The target is an OmpA family protein from Burkholderiaceae: MVCLLTFAALAGCQTTPVHGLTAEQVAALKSEGFTQTDEGWEFGLSDKVLFDTDEFVIHDAARETVARIGRTLVKVGLNRVSVYGYTDSVGSDTYNEQLSAHRADAVADVLVEAGMQRAGIQTIGAGKRNPVADNSTPAGRAQNRRVAIVISTR

The starting nanobody, numbered sequentially along its chain: QVQLVESGGRLVQTGGSLRLSCAASGDISSFAIMGWFRQAPGKEREFVAAIHLKSGTTYYADSVAGRFTISRDNAKNTVALQMNSLKPEDTAIYYCAADTDANFANDEAYWGQGTQVTVSS

This is the structural model for those sequences.
Amino acid sequence: MVCLLTFAALAGCQTTPVHGLTAEQVAALKSEGFTQTDEGWEFGLSDKVLFDTDEFVIHDAARETVARIGRTLVKVGLNRVSVYGYTDSVGSDTYNEQLSAHRADAVADVLVEAGMQRAGIQTIGAGKRNPVADNSTPAGRAQNRRVAIVISTR
Amino acid sequence: QVQLVESGGRLVQTGGSLRLSCAASGDISSFAIMGWFRQAPGKEREFVAAIHLKSGTTYYADSVAGRFTISRDNAKNTVALQMNSLKPEDTAIYYCAADTDANFANDEAYWGQGTQVTVSS
Repeated sequence: MVCLLTFAALAGCQTTPVHGLTAEQVAALKSEGFTQTDEGWEFGLSDKVLFDTDEFVIHDAARETVARIGRTLVKVGLNRVSVYGYTDSVGSDTYNEQLSAHRADAVADVLVEAGMQRAGIQTIGAGKRNPVADNSTPAGRAQNRRVAIVISTR
Repeated sequence: QVQLVESGGRLVQTGGSLRLSCAASGDISSFAIMGWFRQAPGKEREFVAAIHLKSGTTYYADSVAGRFTISRDNAKNTVALQMNSLKPEDTAIYYCAADTDANFANDEAYWGQGTQVTVSS
């Protein structure tokens, strides 16, 4: 609970959660391993953890992790999410965007099976955009190959 | 040792068709993806088509979609590229590529030596 703004704002002090989320929602996100970003909250999984044989079929252990996240999001009323697929910077933009979109859709399907409404899930094949590590090394490229579940607070 | 050998490149007329083949040999059981790239003189190597070896899912560059078809003969460890309605812009060296990782990282992929395709006007 944050107080102290002017009045009305004023109105939001005591009842307005940080970035539009309640304390319960924030606690649930933290318990699932989400980290706070400037745009909201993010949970990422590398392609190696997510996909069997680097295809669109989600590995059983990763499938359970994503399903558990989906159930938690439903339980705390977080019904709008974005799922971003990312690649490293190597290869064709066209191929990378198509691959990352298919991977994001696979993760979204698990969230729907866990009880989320498909209309509340936006999937984005971001390709090589938004690297989180150095693309010049194999280890950095492996980190960039990932899918992220994002809760926007905007 | 892994080898990728392309064949089928030749001179064809505009509007013609051509089928390229890539035979893979060696320790290839771990390949996740195979595909085709091309490089025209003075240009960077560009993606043409790919096929995921387990699922059979195919991908195409916008410039070839609807004209080219990638396929695989699992019995022969061979990937083919059927090229129809050829244009002079399709003139290039065509390279077969394979990777154990579906992301097709250039420095981690295996490459053939290439086969020349020339489309005359």

All structures and binding effects here are computed predictions that experiments would have to confirm.

## Mutant 1: positions 50, 54 and 103

A50G+K54P+N103G is predicted to be strongly deleterious, and the model cannot place the nanobody with confidence. Binder A50 and K54, in CDR2, only graze the target, whereas N103 in CDR3 hydrogen-bonds to target R103 and rests against R145. Glycine has no side chain for either job, though altered backbone flexibility at all three positions could also contribute. The starting design remains the current lead.

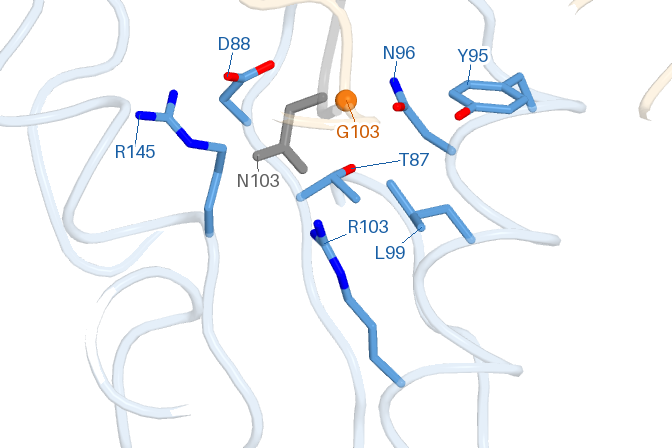
N103G near target R103 and R145, with the old side chain gray, the new one orange and target residues blue. Only one of the repeated predictions is pictured each time, with dashes for its possible hydrogen bonds; only those that persist from model to model count as bonds in the text.

## Mutant 2: positions 53 and 104

With L53E+F104P, the modelled interaction gets much weaker and has no reliable geometry. Binder L53 has no consistent partner, but F104 lies against target Y95, a helix residue that several binder side chains surround. Proline removes that aromatic surface and constrains CDR3, making it the likelier cause.

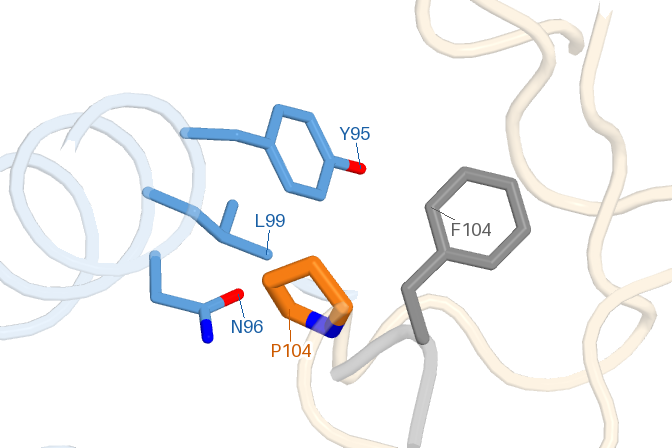
F104P beside target Y95, N96 and L99.

## Mutant 3: positions 52, 57, 59 and 107

H52D+T57D+Y59M+D107Y is predicted to be highly deleterious, leaving the docking uncertain. In the current lead, H52 hydrogen-bonds to target Y95, T57 touches F56, and D107 pairs with R141. Binder Y59 spans target Y95, Q98, L99 and H102 along one helix face and hydrogen-bonds to H102. Methionine may cover that face poorly, and the new aspartates may be unwelcome near the target's acidic D54 and E55.

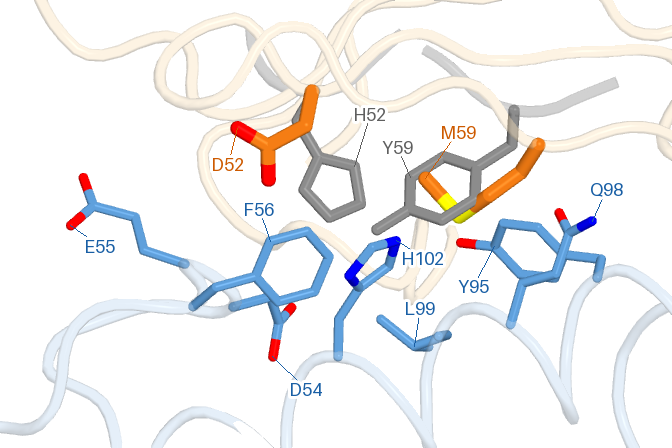
Y59M and H52D with target D54, E55, Y95, Q98, L99 and H102.

## Mutant 4: positions 59, 102 and 106

The modelled interaction gets weaker with Y59E+A102F+N106M, and no dependable complex emerges. Glutamate puts a charge where binder Y59 covers a partly hydrophobic surface. Binder A102 hydrogen-bonds to target Y95 through its backbone, so a bulky ring there could disturb a close approach. Binder N106 merely brushes target V90 and G91 and seems to have less at stake.

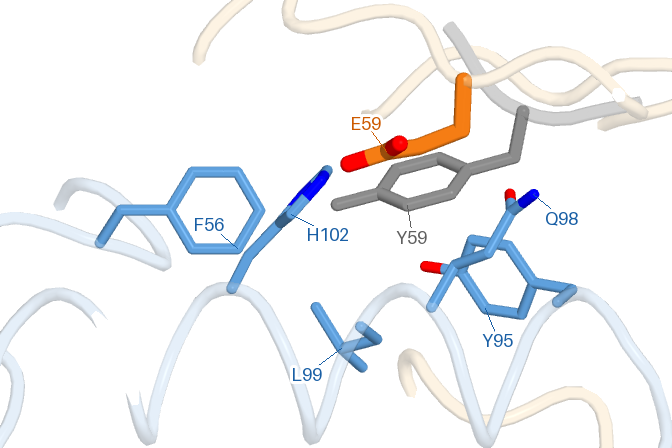
Y59E facing target Y95, Q98, L99 and H102.

## Mutant 5: positions 57, 59, 104 and 108

T57L+Y59L+F104L+E108K is predicted to be severely deleterious, with no trustworthy placement. The binder loses both aromatic rings at 59 and 104 that meet target Y95, and leucine may not reproduce their broad, flat surfaces. T57L changes the contact with target F56, while E108K turns the salt-bridge partner of target R141 into a like charge. These effects cannot be separated.

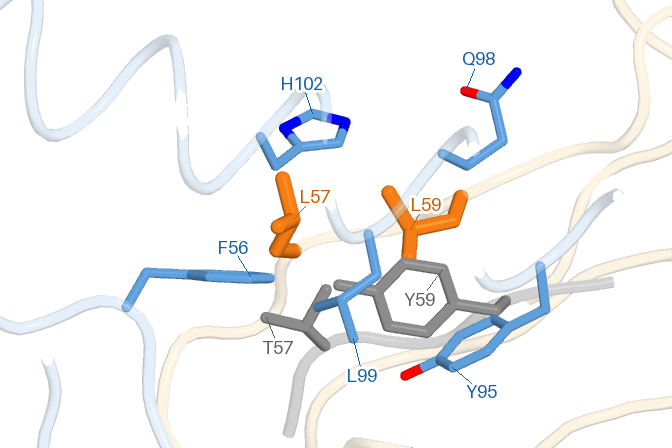
Y59L and T57L near target F56, Y95, L99 and H102.

## Mutant 6: positions 33, 52 and 59

For I33R+H52F+Y59K, the modelled interaction gets far weaker, and the binder's position is unresolved. All three original residues contact target Y95: I33, from CDR1, and Y59 by packing, H52 by a hydrogen bond. Surrounding that ring with two long, charged side chains probably costs both shape fit and hydration, and phenylalanine cannot keep the histidine's bond.

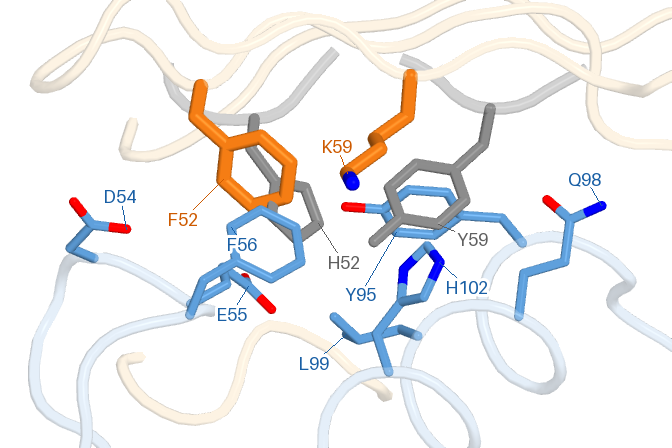
Y59K and H52F around target F56, Y95, Q98 and H102.

## Mutant 7: positions 52, 59 and 105

H52A+Y59F+A105R is predicted to be beneficial and becomes the current lead. Binder F59 still covers target Y95, Q98, L99 and H102, while A52 makes no lasting contact. The old side-chain hydrogen bonds to Y95 and H102 are gone, so both appear dispensable here.

Binder R105 keeps the alanine's contact with target V90 and adds a salt bridge to D88, despite the nearby positive charges of R141 and R145. Elsewhere, binder T57 gains contact with target H102, and D107 loses its bridge to R141. The new charge pair is a plausible source of the gain, but it is not tested alone.

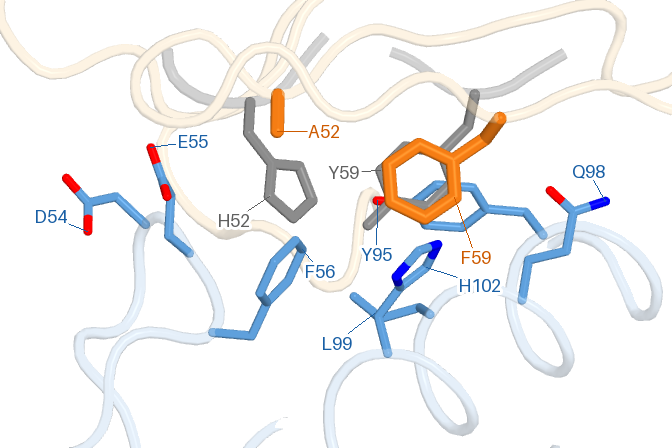
Y59F and H52A with target F56, Y95, Q98, L99 and H102.

## Mutant 8: positions 59, 101 and 107

F59T+D101N+D107Y makes the modelled interaction much weaker, with no convincing arrangement of the two proteins. In the current lead, binder D101 has no persistent partner and D107 only skims target V90. Suspicion therefore falls on F59T, since threonine is too short to span the helix from target Y95 to H102.

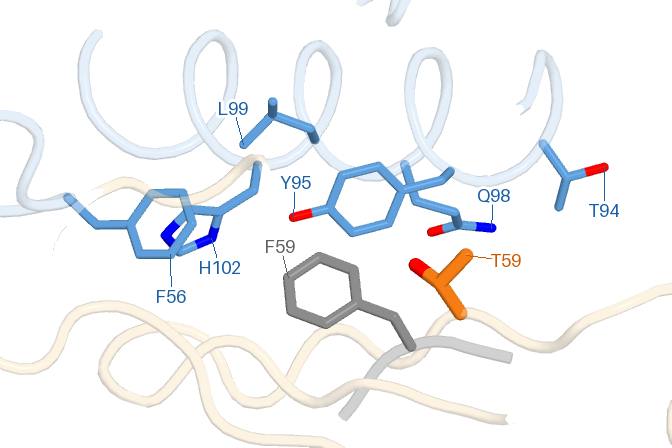
F59T opposite target Y95, Q98, L99 and H102.

## Mutant 9: positions 33, 53 and 55

I33L+L53I+S55T is predicted to be deleterious. Binder L33 keeps target Y95 and reaches F56, which also gains binder A52 and A102 as neighbours but loses T57. Binder I53 gives up a faint contact with target E55, and T55 lacks the backbone hydrogen bond that S55 makes to it. The extra packing apparently does not pay for this rearrangement.

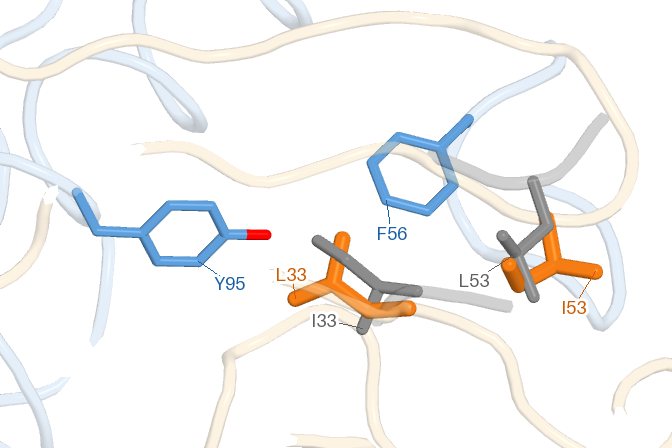
I33L and L53I near target F56 and Y95.

## Mutant 10: positions 52, 57, 59 and 105

The modelled interaction gets weaker with A52N+T57R+F59Y+R105A. Binder N52 and Y59 both form hydrogen bonds to target E55, but Y59 no longer covers L99, R57 keeps H102 while losing F56, and A102 leaves E55. Returning to alanine at 105 removes the bridge to target D88 and most of the contact with V90. New hydrogen bonds seem a poor exchange for that packing and charge pairing.

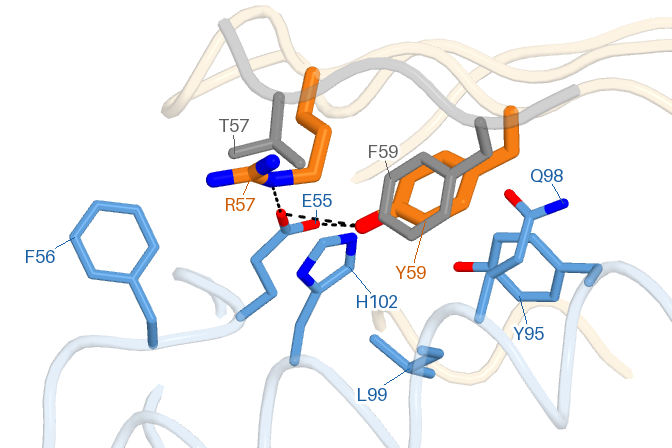
F59Y and T57R among target E55, F56, Y95, L99 and H102.

## Mutant 11: positions 59 and 100

F59Q+T100H is predicted to be strongly deleterious, and the model settles on no credible complex. Binder T100 lies at the fringe, just reaching target D54. A larger histidine might crowd that spot, but the simpler inference is that flexible, polar glutamine cannot replace the F59 ring on the target helix.

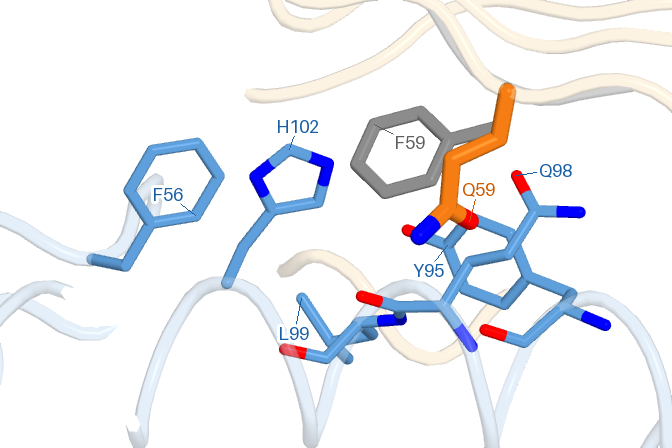
F59Q, laid onto the earlier design's pose, with target Y95, Q98, L99 and H102.

## Mutant 12: positions 55, 57 and 59

With S55Y+T57L+F59Y, the modelled interaction gets far weaker and the orientation becomes uncertain. Tyrosine at 59 is compatible with docking in the starting design, so a ring there is evidently not enough. Binder S55 bonds through its backbone to target E55, and T57 touches F56 and H102; enlarging both may crowd CDR2 against the target.

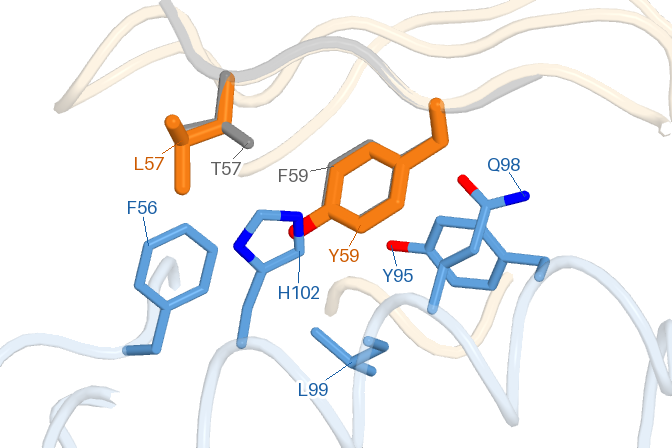
F59Y and T57L, laid onto the earlier design's pose, near target F56, Y95 and H102.

## Mutant 13: positions 55, 58, 101 and 104

S55G+T58D+D101S+F104K is predicted to be highly deleterious, without a well-defined docking. Binder T58 has only a glancing contact with target Q98, and D101 has no stable one. Glycine may loosen the turn that bonds to target E55, while lysine replaces the F104 ring with a charge beside target Y95, plausibly the greater cost.

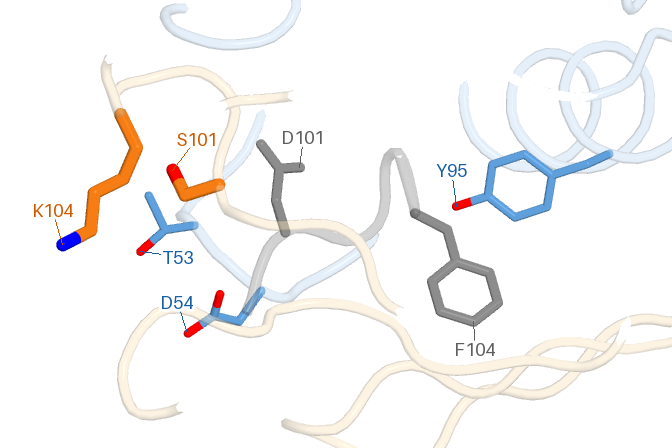
D101S and F104K with target T53, D54 and Y95.

## Mutant 14: positions 55 and 101

S55G+D101K is predicted to be deleterious, though the complex can still be placed. Binder G55 loses the backbone bond to target E55, and K101 finds no partner. Binder A52 and A102 gain contact with target F56, and A102 also with L99, but T57 leaves F56. The binder framework loses both the F47 contact with target S92 and the Y60 backbone bond to Q98. This suggests that the whole nanobody shifts, although the contacts do not show which edit moves it.

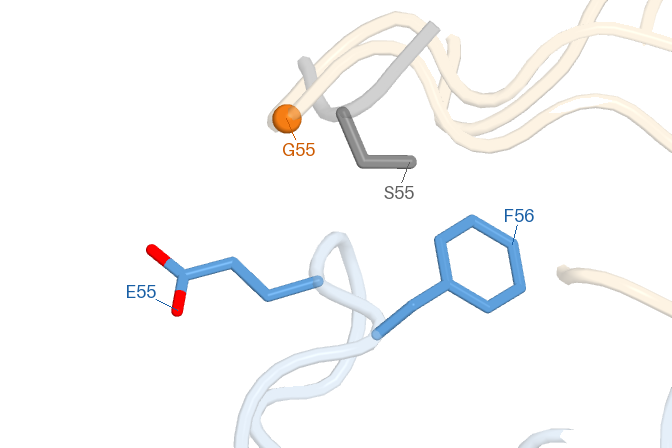
S55G next to target E55 and F56.

## Mutant 15: positions 32 and 103

The modelled interaction gets stronger with A32V+N103E, which becomes the current lead. Binder E103 turns the asparagine's hydrogen bond with target R103 into a salt bridge and still lies against R145. Those arginines probably offset the repulsion from nearby target D47 and D88. Binder V32 grazes target E55 much as alanine does, and A102 loses contact with it. The charge pair is the likelier explanation, though the edits are only tried together.

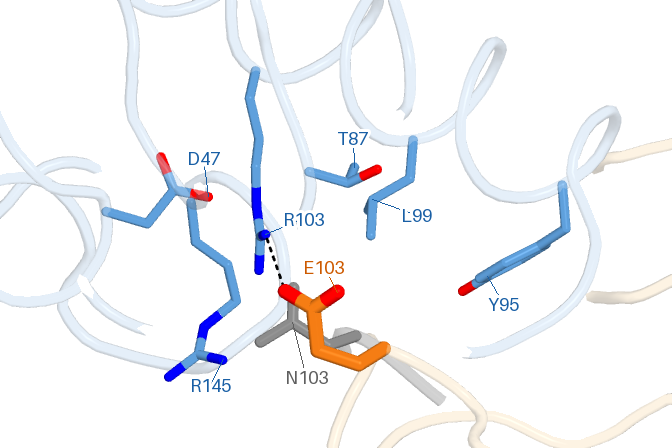
N103E among target D47, R103 and R145.

## Mutant 16: positions 33, 57, 104 and 106

I33V+T57I+F104Y+N106P is predicted to be beneficial and takes over as the current lead. Binder I57 retains target F56 and H102, offering them a more hydrophobic surface with threonine's branched shape. Binder Y104 keeps a ring on target Y95, V33 largely withdraws from it, and P106 just reaches G91, perhaps stiffening CDR3. Target E55 loses its hydrogen bonds from binder K54 and S55 and its contact with A52. The contacts alone do not explain the gain.

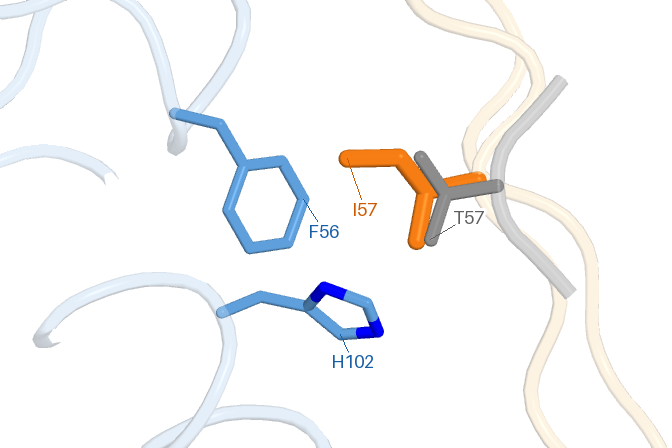
T57I beside target F56 and H102.

## The resulting design

The best design overall is mutant 16, which also carries the edits of mutants 7 and 15: QVQLVESGGRLVQTGGSLRLSCAASGDISSFVVMGWFRQAPGKEREFVAAIALKSGITFYADSVAGRFTISRDNAKNTVALQMNSLKPEDTAIYYCAADTDAEYRPDEAYWGQGTQVTVSS

Its predicted binding is far better than that of the start, and its modelled interface is moderately confident.

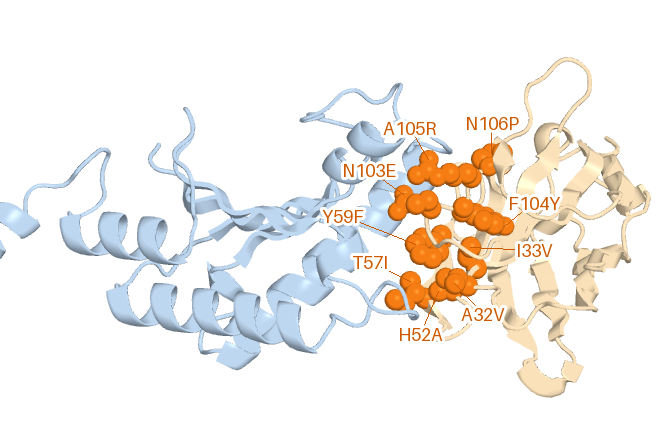
The final complex, with the target pale blue, the binder pale orange and side chains that differ from the start as orange spheres.

## What this target favors

The predictions favor covering the target's helix face at Y95, Q98, L99 and H102. That calls for aromatic side chains at binder 59 and 104, best realized here as F59 and Y104, and a compact, branched residue such as isoleucine at 57 against target F56 and H102. Binder F47 adds packing on target S92 and Y95, while the backbones of Y60 and a small A102 hydrogen-bond to target Q98 and Y95, respectively.

Beside this patch, the predictions favor matched charges: binder glutamate at 103 for target R103, and binder arginine at 105 for target D88. Alanine suffices at binder 52, and the original salt bridges to target R141 appear dispensable.

They disfavor mutants that remove the ring at binder 59 or 104, place a charge at 33 or 57, or replace S55, and extra hydrogen bonds to target E55 do not appear to make up for losses elsewhere. Because every mutant combines several edits, each of these preferences remains an inference.